The target is a bacterial ASCH domain-containing protein with the sequence: MHASVEAMWRSFLHSRGETPETSQLRLSSFHFCDKEHDADLCARLVVAGVKRATSPSLWFFESRAERLPAVGDLHVITNWAGEAQCVVRTTQVEVVPFDQVTEEHAAAEGEGDGTLAWWRRVHWEYYARELSGTQFERRADMPIVCERFERIW

The starting design is a 64-residue minibinder with the sequence: MKPAFTEKQYLALINFFIELMMDLRRRAGDGDPELQELADEAKDIMMALMREHHEFFGPEFSDQ

A model of the two together, with the target as the first chain:
Amino acid sequence: MHASVEAMWRSFLHSRGETPETSQLRLSSFHFCDKEHDADLCARLVVAGVKRATSPSLWFFESRAERLPAVGDLHVITNWAGEAQCVVRTTQVEVVPFDQVTEEHAAAEGEGDGTLAWWRRVHWEYYARELSGTQFERRADMPIVCERFERIW
Amino acid sequence: MKPAFTEKQYLALINFFIELMMDLRRRAGDGDPELQELADEAKDIMMALMREHHEFFGPEFSDQ
């Protein structure tokens, strides 16, 4: 874990009158994307308030036996090198079929030109990769975890 | 059709317009609608560049 993550987390907790030792909140950090340029750009878009959503499939969580994100979850977003960029809080989680994802959600994701048409094209290919090696195959009605978040630190 | 820029140049331009948008928003605060409008233009340019980057160099942003 890059030292800047712990430093930012302590700074955030201090703003709440807490320390890592007294807080019930637990540190969690990650970067978006599987490539350096994408991860770095995504982090910058989050800091700028342009990227405010993400869309893993429900099957991503089921195939890994992982819990779904929940409203109130906190994360330190990093760039590719693991350097802390901001703290985000999950504000909304809604599971919808792929073919029912809205223009508002696509715009909130802040990728490409922000349109639903672009979002659908890119995510259709993304889900094929996400589900590779699992028992699931992408479908137009597959369940998508539409997660909204906001930068709070 | 061919891209206007290299992939590296697209990424550099996108990052430049992100920085510009953020700087203009900071300077605009609550009370400068002209600067806020320029920030919105910078965002629009950034989004158009992201679309062009995707069109020529593939899908990069769609995963965790």
């Amino acid at each position: 874990m890059h030292a800047s993550v712990e430093a930012m987390w302590r700074s955030f907790l201090h703003s709440r009158g807490e320390t890592p030792e007294t807080s019930q909140l637990r540190l969690s950090s990650f970067h978006f994307c599987d490539k350096e340029h994408d991860a770095d750009l995504c982090a910058r878009l989050v800091v700028a308030g342009v990227k405010r959503a993400t869309s893993p499939s429900l099957w991503f969580f089921e195939s890994r036996a992982e819990r779904l994100p929940a409203v109130g979850d906190l994360h330190v977003i990093t760039n590719w090198a693991g350097e802390a960029q901001c703290v985000v809080r999950t504000t909304q989680v809604e599971v919808v079929p792929f073919d029912q994802v809205t223009e508002e959600h696509a715009a909130a994701e802040g990728e490409g030109d922000g349109t639903l048409a672009w979002w659908r094209r890119v995510h259709w290919e993304y889900y094929a990769r996400e589900l590779s090696g699992t028992q699931f195959e992408r479908r137009a009605d597959m369940p998508i975890v539409c997660e909204r978040f906001e930068r709070i630190w | 059709m061919k891209p206007a820029f290299t992939e590296k140049q697209y990424l550099a331009l996108i990052n430049f317009f992100i920085e510009l948008m953020m700087d203009l928003r900071r300077r605009a605060g609550d009370g400068d609608p002209e600067l806020q409008e320029l920030a919105d233009e910078a965002k629009d340019i950034m989004m158009a560049l992201m679309r062009e980057h995707h069109e020529f160099f593939g899908p990069e942003f769609s995963d965790q």

The site on the target spans helical residues from H37 to A48 and from W118 to R129, along with loop residues K35, V50 and G110 to G114. All structures and binding outcomes here are computational predictions, and none has been measured. Each trial mutates the baseline, the best binder so far. Residues belong to the binder unless identified as the target's.

## Trial 1: N15Q/F61Y

N15 lies in helix 1 and F61 in the C-terminal loop. Neither has assignable contacts, because the starting design is not reliably placed on the target. The pair scores below the baseline and is dropped. Placement remains uncertain, leaving no structural explanation.

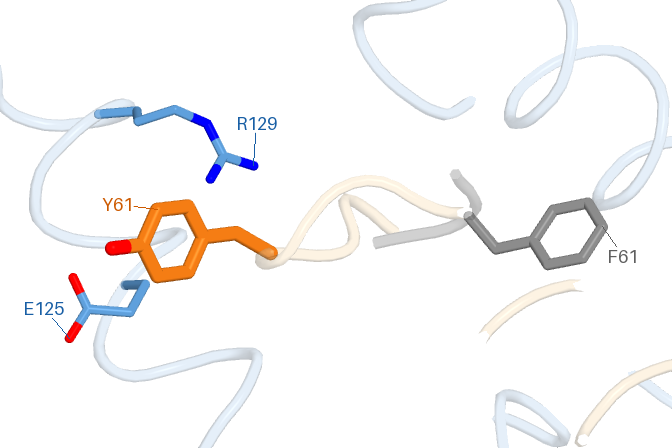
F61Y is shown near target E125 and R129, with the old binder overlaid on the new pose, the old side chain gray, the new one orange and target residues blue. Each close-up shows one of several predicted models, with close polar atoms joined by dashes; the discussion ignores those that don't recur across predictions.

## Trial 2: R51N/E60R

These mutations remove a positive charge from helix 2 and reverse a negative one in the loop, again without known contacts. The predicted effect is neutral. The binder still lacks a dependable position, and the starting design stays.

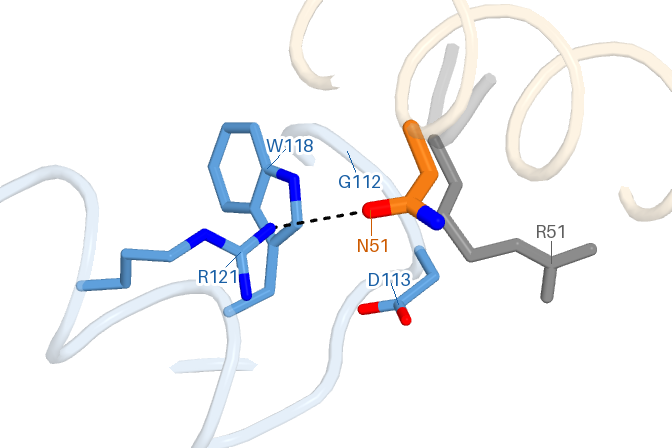
R51N is shown with target G112, D113, W118 and R121.

## Trial 3: N15D/R25G

Both residues lie in helix 1 and have no established partners. The calculation favors the pair, which becomes the baseline. The binder now has a defined position, with D15 forming a salt bridge to target R44 and G25 making no consistent contact. The charge pairing plausibly anchors the helix, although neither mutation is tested alone.

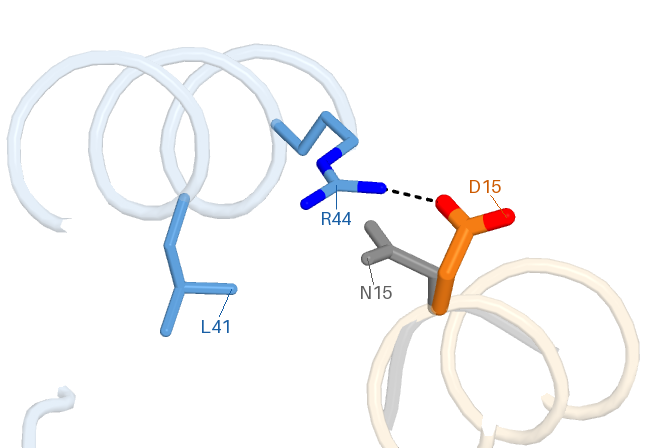
N15D is shown with target L41 and R44.

## Trial 4: M47T/Q64W

M47 in helix 2 rests against target G110, G112 and D113, while terminal Q64 grazes target C33 and Y126. The predicted effect is negative, and neither mutation is kept. Reliable placement is lost, perhaps because short, branched threonine covers the target loop poorly or because tryptophan is hard to accommodate.

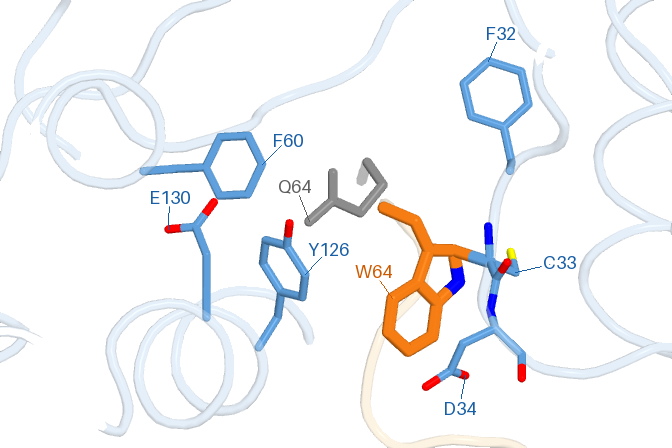
Q64W is shown with target F32, C33, F60 and Y126.

## Trial 5: D63S/Q64H

In the loop, D63 touches target S55 and sits near the like-charged target E109, while Q64 makes only glancing contacts. The variant scores level with the baseline, which stands. S63 forms a backbone hydrogen bond with target T54, and H64 meets target F60. Removing the apparent repulsion brings no net gain in this pairing.

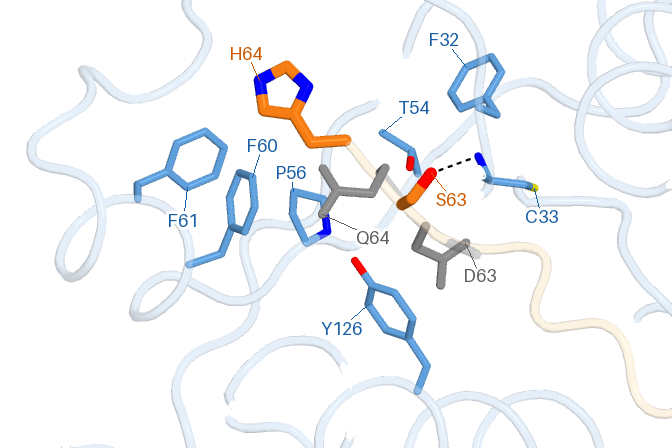
D63S/Q64H is shown with target C33, T54, F60 and Y126.

## Trial 6: F61I/Q64S

F61 lies against target L41, C42, E111 and W118, whereas Q64 is peripheral. The pair is predicted to be harmless but is not adopted. I61 contacts target V122 and Y126, and S64 brushes target F60 and Y126. The loop seems able to trade one surface for another.

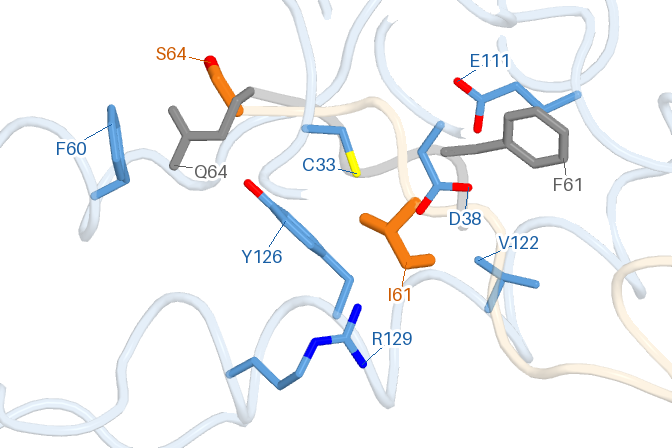
F61I/Q64S is shown with target F60, E111, V122 and Y126.

## Trial 7: H54D/F61Y

H54 in helix 2 contacts target W118 and V122, and F61 also reaches that tryptophan. The calculation shows no clear preference, so the baseline stays. The binder shifts, leaving D54 marginally near target L41 and G112 and putting Y61 on target V122. L11, M21 and M22 change partners too, so the rearrangement may offset the lost contacts.

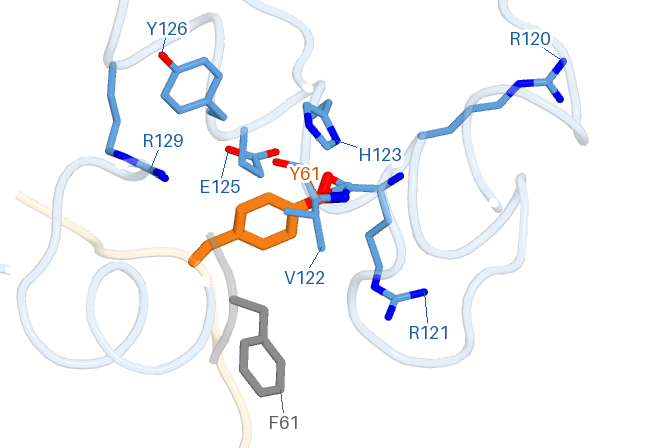
F61Y is shown with target V122, E125 and Y126, with the old binder overlaid on the new pose.

## Trial 8: I18F/S62E/Q64I

I18 in helix 1 sits against target R44 and L45. In the loop, S62 contacts target Y126, which Q64 only skims. The variant scores far below the baseline and is discarded. It cannot be placed reliably. Phenylalanine may crowd the contact between helices, but the loop mutations could also contribute.

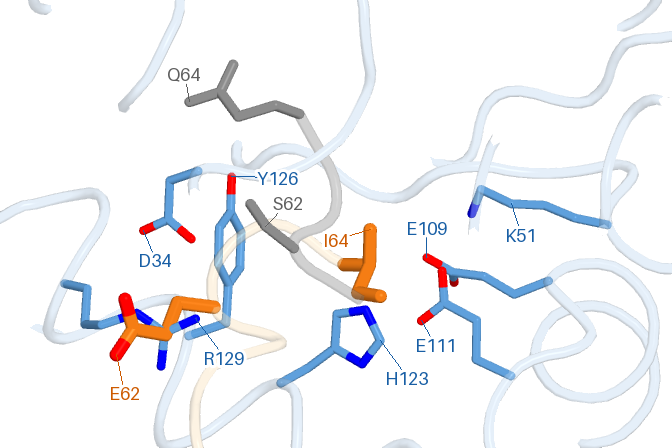
S62E/Q64I is shown on the earlier design's pose, with target E109, E111 and Y126.

## Trial 9: D15E/M46V/F61V/S62F

D15 pairs with target R44, and M46 in helix 2 covers target L45 and V50. F61 and S62 contact target residues including W118 and Y126, respectively. The calculation disfavors the set, and it is dropped. No dependable binding mode emerges. The smaller valines may give up hydrophobic contact, though four simultaneous changes obscure the cause.

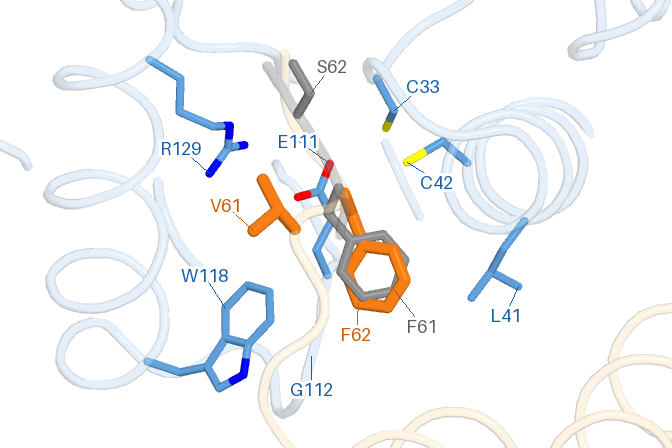
F61V/S62F is shown with target L41, C42, E111 and W118.

## Trial 10: L11A/D15N/M22L/S62R

Along helix 1, L11, D15 and M22 meet target H37, R44 and A48, respectively, while S62 in the loop meets target Y126. The combination is predicted to be harmful and is not kept. Placement becomes uncertain, possibly because helix 1 loses both nonpolar surface and the charge that pairs with target R44.

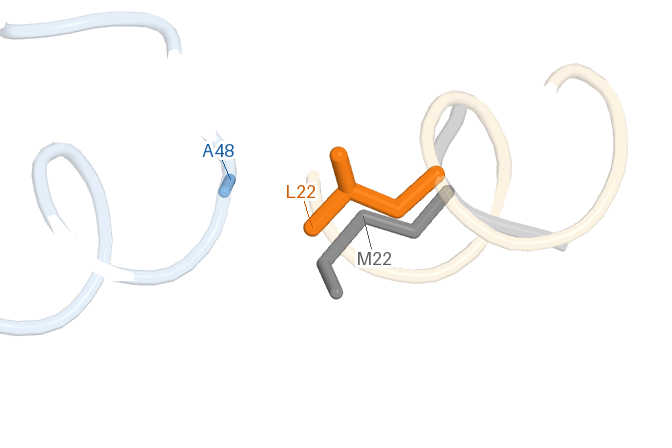
M22L is shown on the earlier design's pose, beside target A48.

## Trial 11: R51K/F61M/D63G

R51 in helix 2 forms a salt bridge with target D113 and touches target W118. F61 shares that tryptophan, and D63 lies near target E109. The predicted effect is positive, and all three mutations carry forward. K51 preserves the arginine's contacts, M61 meets target E111 and V122, and G63 grazes target Y126. A more flexible loop may settle more easily. Charge removal alone is a doubtful explanation, since D63S/Q64H brings no gain.

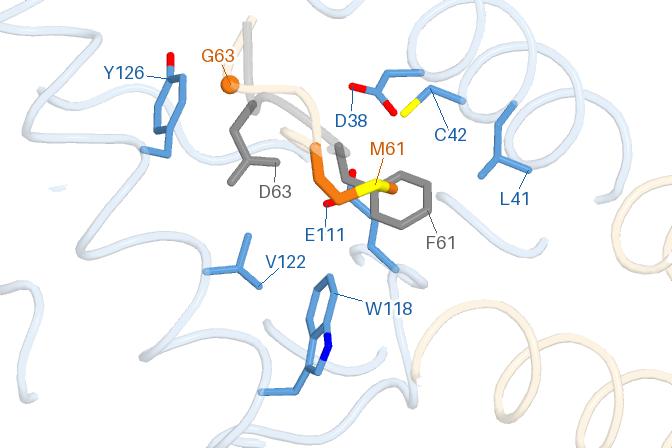
F61M/D63G is shown with target E111, W118, V122 and Y126.

## Trial 12: S62Y/G63H

Both small loop residues lightly contact target Y126, and S62 also brushes target C33. The variant scores below the baseline and is set aside. Y62 reaches target E111, and H63 makes backbone hydrogen bonds with target C33 and Y126. These added contacts do not explain the decline.

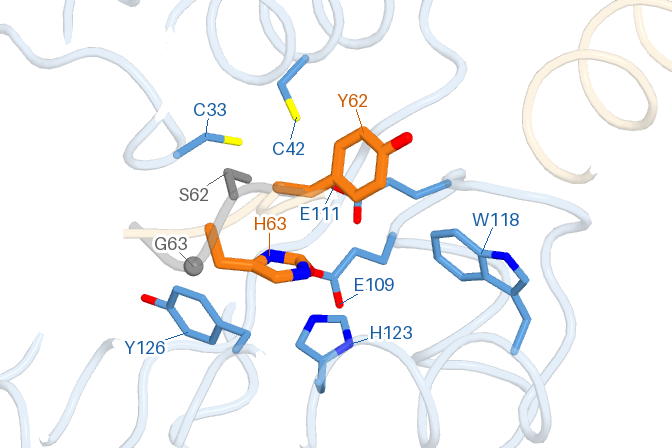
S62Y/G63H is shown with target C33, E111 and Y126.

## Trial 13: H53R/E55D

Neither of these helix 2 residues consistently touches the target. The pair scores far above the baseline and replaces it. R53 forms a salt bridge with target D38, and D55 another with target R121. Together these probably outweigh a cost at K51, which loses its bridge to target D113 and now sits near the positive target R121.

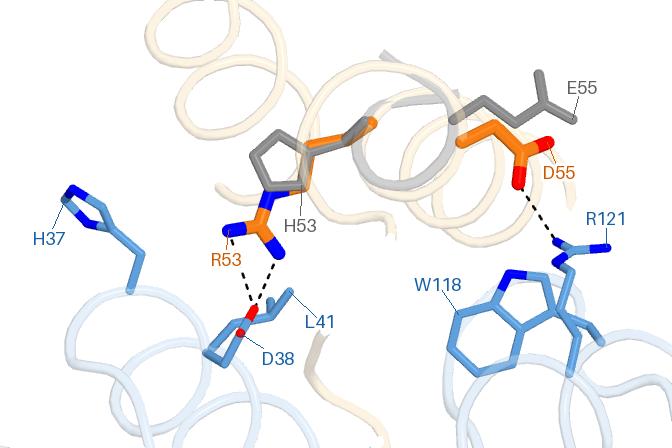
H53R/E55D is shown with target D38, W118 and R121.

## Trial 14: L11P/M50E/D55K

L11 touches target H37, M50 in helix 2 nestles among target L41, L45, E111 and G112, and D55 pairs with target R121. The calculation strongly disfavors this set, which is rejected. The binder has no reliable placement, and each mutation could contribute. Proline disrupts helices, glutamate brings charge into a partly hydrophobic spot beside an acid, and lysine would face an arginine.

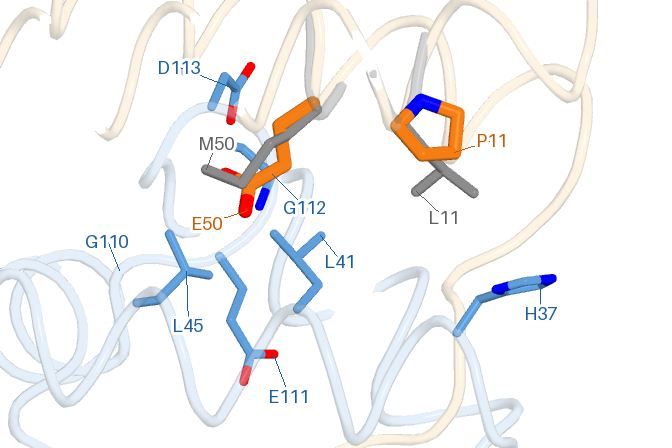
L11P/M50E is shown on the earlier design's pose, with target H37, L41, L45 and E111.

## Trial 15: H54Y/E60H

H54 rests on target W118 and V122, while E60 in the loop has no lasting contact. The pair is predicted to be helpful and joins the baseline. Y54 keeps the same partners, and H60 just reaches target K35. The larger ring may cover the hydrophobic patch better, although its effect is not isolated.

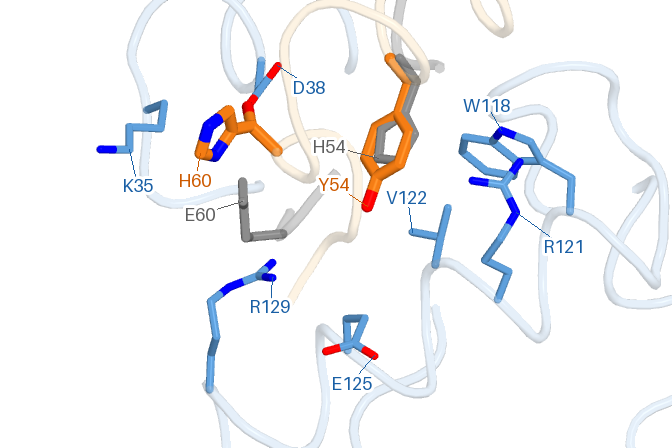
H54Y/E60H is shown with target K35, W118 and V122.

## Trial 16: M50I/M61F

M50 spans target L41, L45, E111 and G112, while M61 now only skims target D38. The predicted effect is negative, so the baseline holds. I50 loses target E111, F61 grazes target E125, and P59 gains contact with target K35. Branched isoleucine may lack the reach needed here, though M61F could share responsibility.

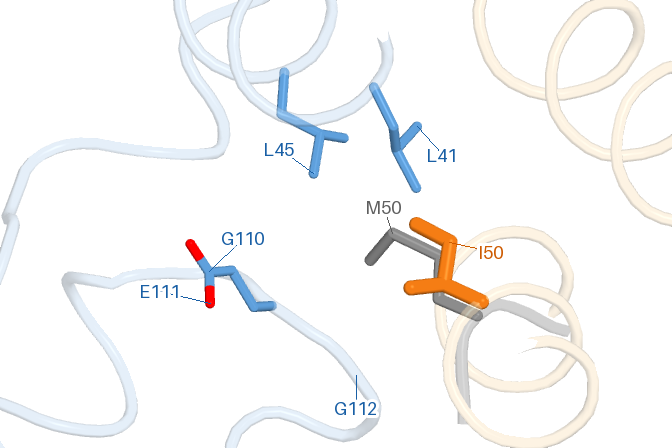
M50I is shown with target L41, L45, E111 and G112.

## Trial 17: M47D/H60E

M47 lies against target G110 and D113, and H60 is in slight contact with target K35. Scoring far below the baseline, the pair is discarded. The binder shifts so that D47 engages target W124 and R138, while E60 and D15 pair with target R121. Repulsion between D47 and target D113 may drive the move, which breaks the bridge to target R44.

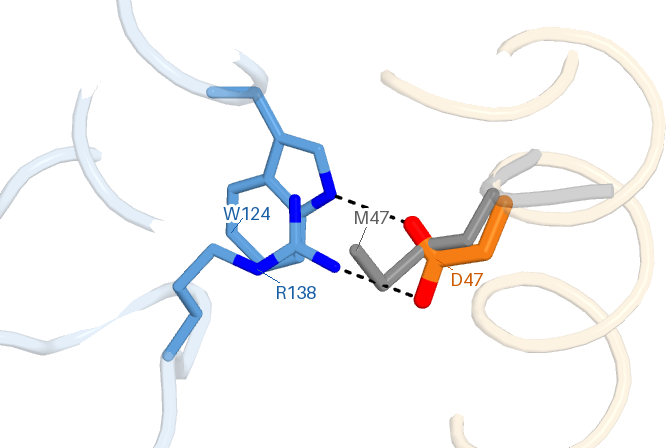
M47D is shown with target W124 and R138, with the old binder overlaid on the new pose.

## Trial 18: D15Y/E19D/M21F/M50Q

In helix 1, D15 pairs with target R44, E19 has no regular partner and M21 touches target V50. M50 sits between the target's L41/L45 patch and its E111/G112 loop. The calculation favors the combination, and all four mutations are kept.

D19 takes over the salt bridge, while Y15 lies against target L41 and R44 and hydrogen bonds to that leucine's backbone. F21 stays on target V50. Q50 retains methionine's contacts and adds hydrogen bonds to the backbone of target G110 and G112. The gain may come from adding hydrogen bonds while preserving packing and charge pairing, but no single mutation can be credited.

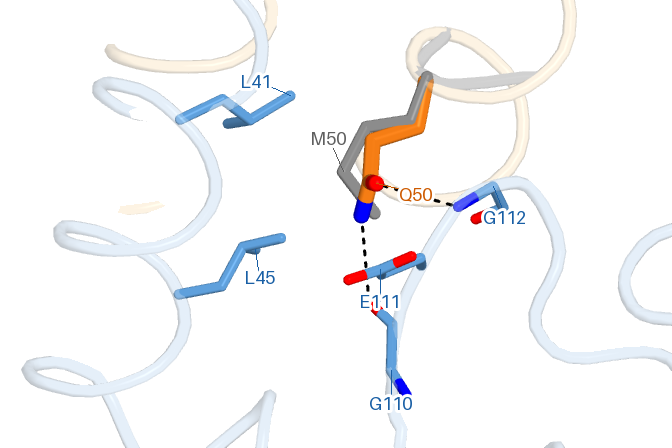
M50Q is shown with target L41, L45, G110 and G112.

## Trial 19: D55S/M61F

D55 hydrogen bonds to target W118 and pairs with target R121, while M61 now contacts target E125. The mutations are predicted to be harmful and are dropped. S55 has no stable partner, and F61 moves onto target R121. K51 regains its bridge to target D113 but leaves target W118, and Q50 loses target L45. Losing the aspartate's interactions is a plausible cause, although M61F appears in another disfavored variant too.

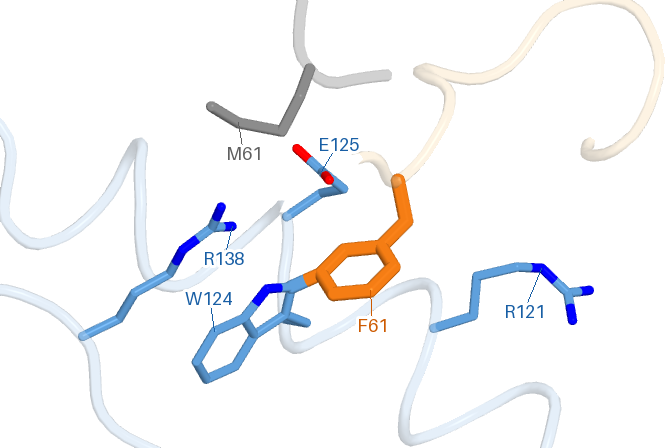
M61F is shown with target R121, W124 and E125, with the old binder overlaid on the new pose.

## The resulting design

The best design is that of trial 18, which scores far above the start and has a confidently predicted interface. Its sequence is: MKPAFTEKQYLALIYFFIDLFMDLGRRAGDGDPELQELADEAKDIMMALQKERYDFFGPHMSGQ

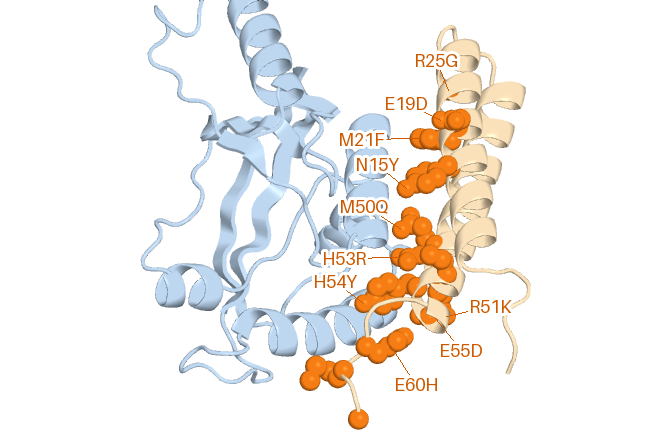
The final complex is shown with the target pale blue, the binder pale orange and side chains that differ from the start as orange spheres.

On helix 1, the predictions favor nonpolar side chains along the target surface: L11 on target H37, I18 on target L45, F21 on target V50 and M22 on target A48. They also favor an aspartate facing target R44, either at position 15 or at position 19 with tyrosine at 15.

On helix 2, the favored design has methionines at 46 and 47 covering the target's L45/V50 patch and glycine-rich loop. Position 50 appears to suit a long, neutral side chain, with glutamine able to bond to that loop's backbone. K51 and aromatic Y54 cover target W118, while R53 and D55 complement target D38 and R121.

The calculation disfavors variants with acids at 47 or 50, proline at 11, extra bulk at 18 or loss of the acid at 55, though each comes with other mutations. The C-terminal loop changes partners readily, and extra contacts there do not reliably help. Overall, the predictions favor two helices with close hydrophobic packing, flanked by matched charges.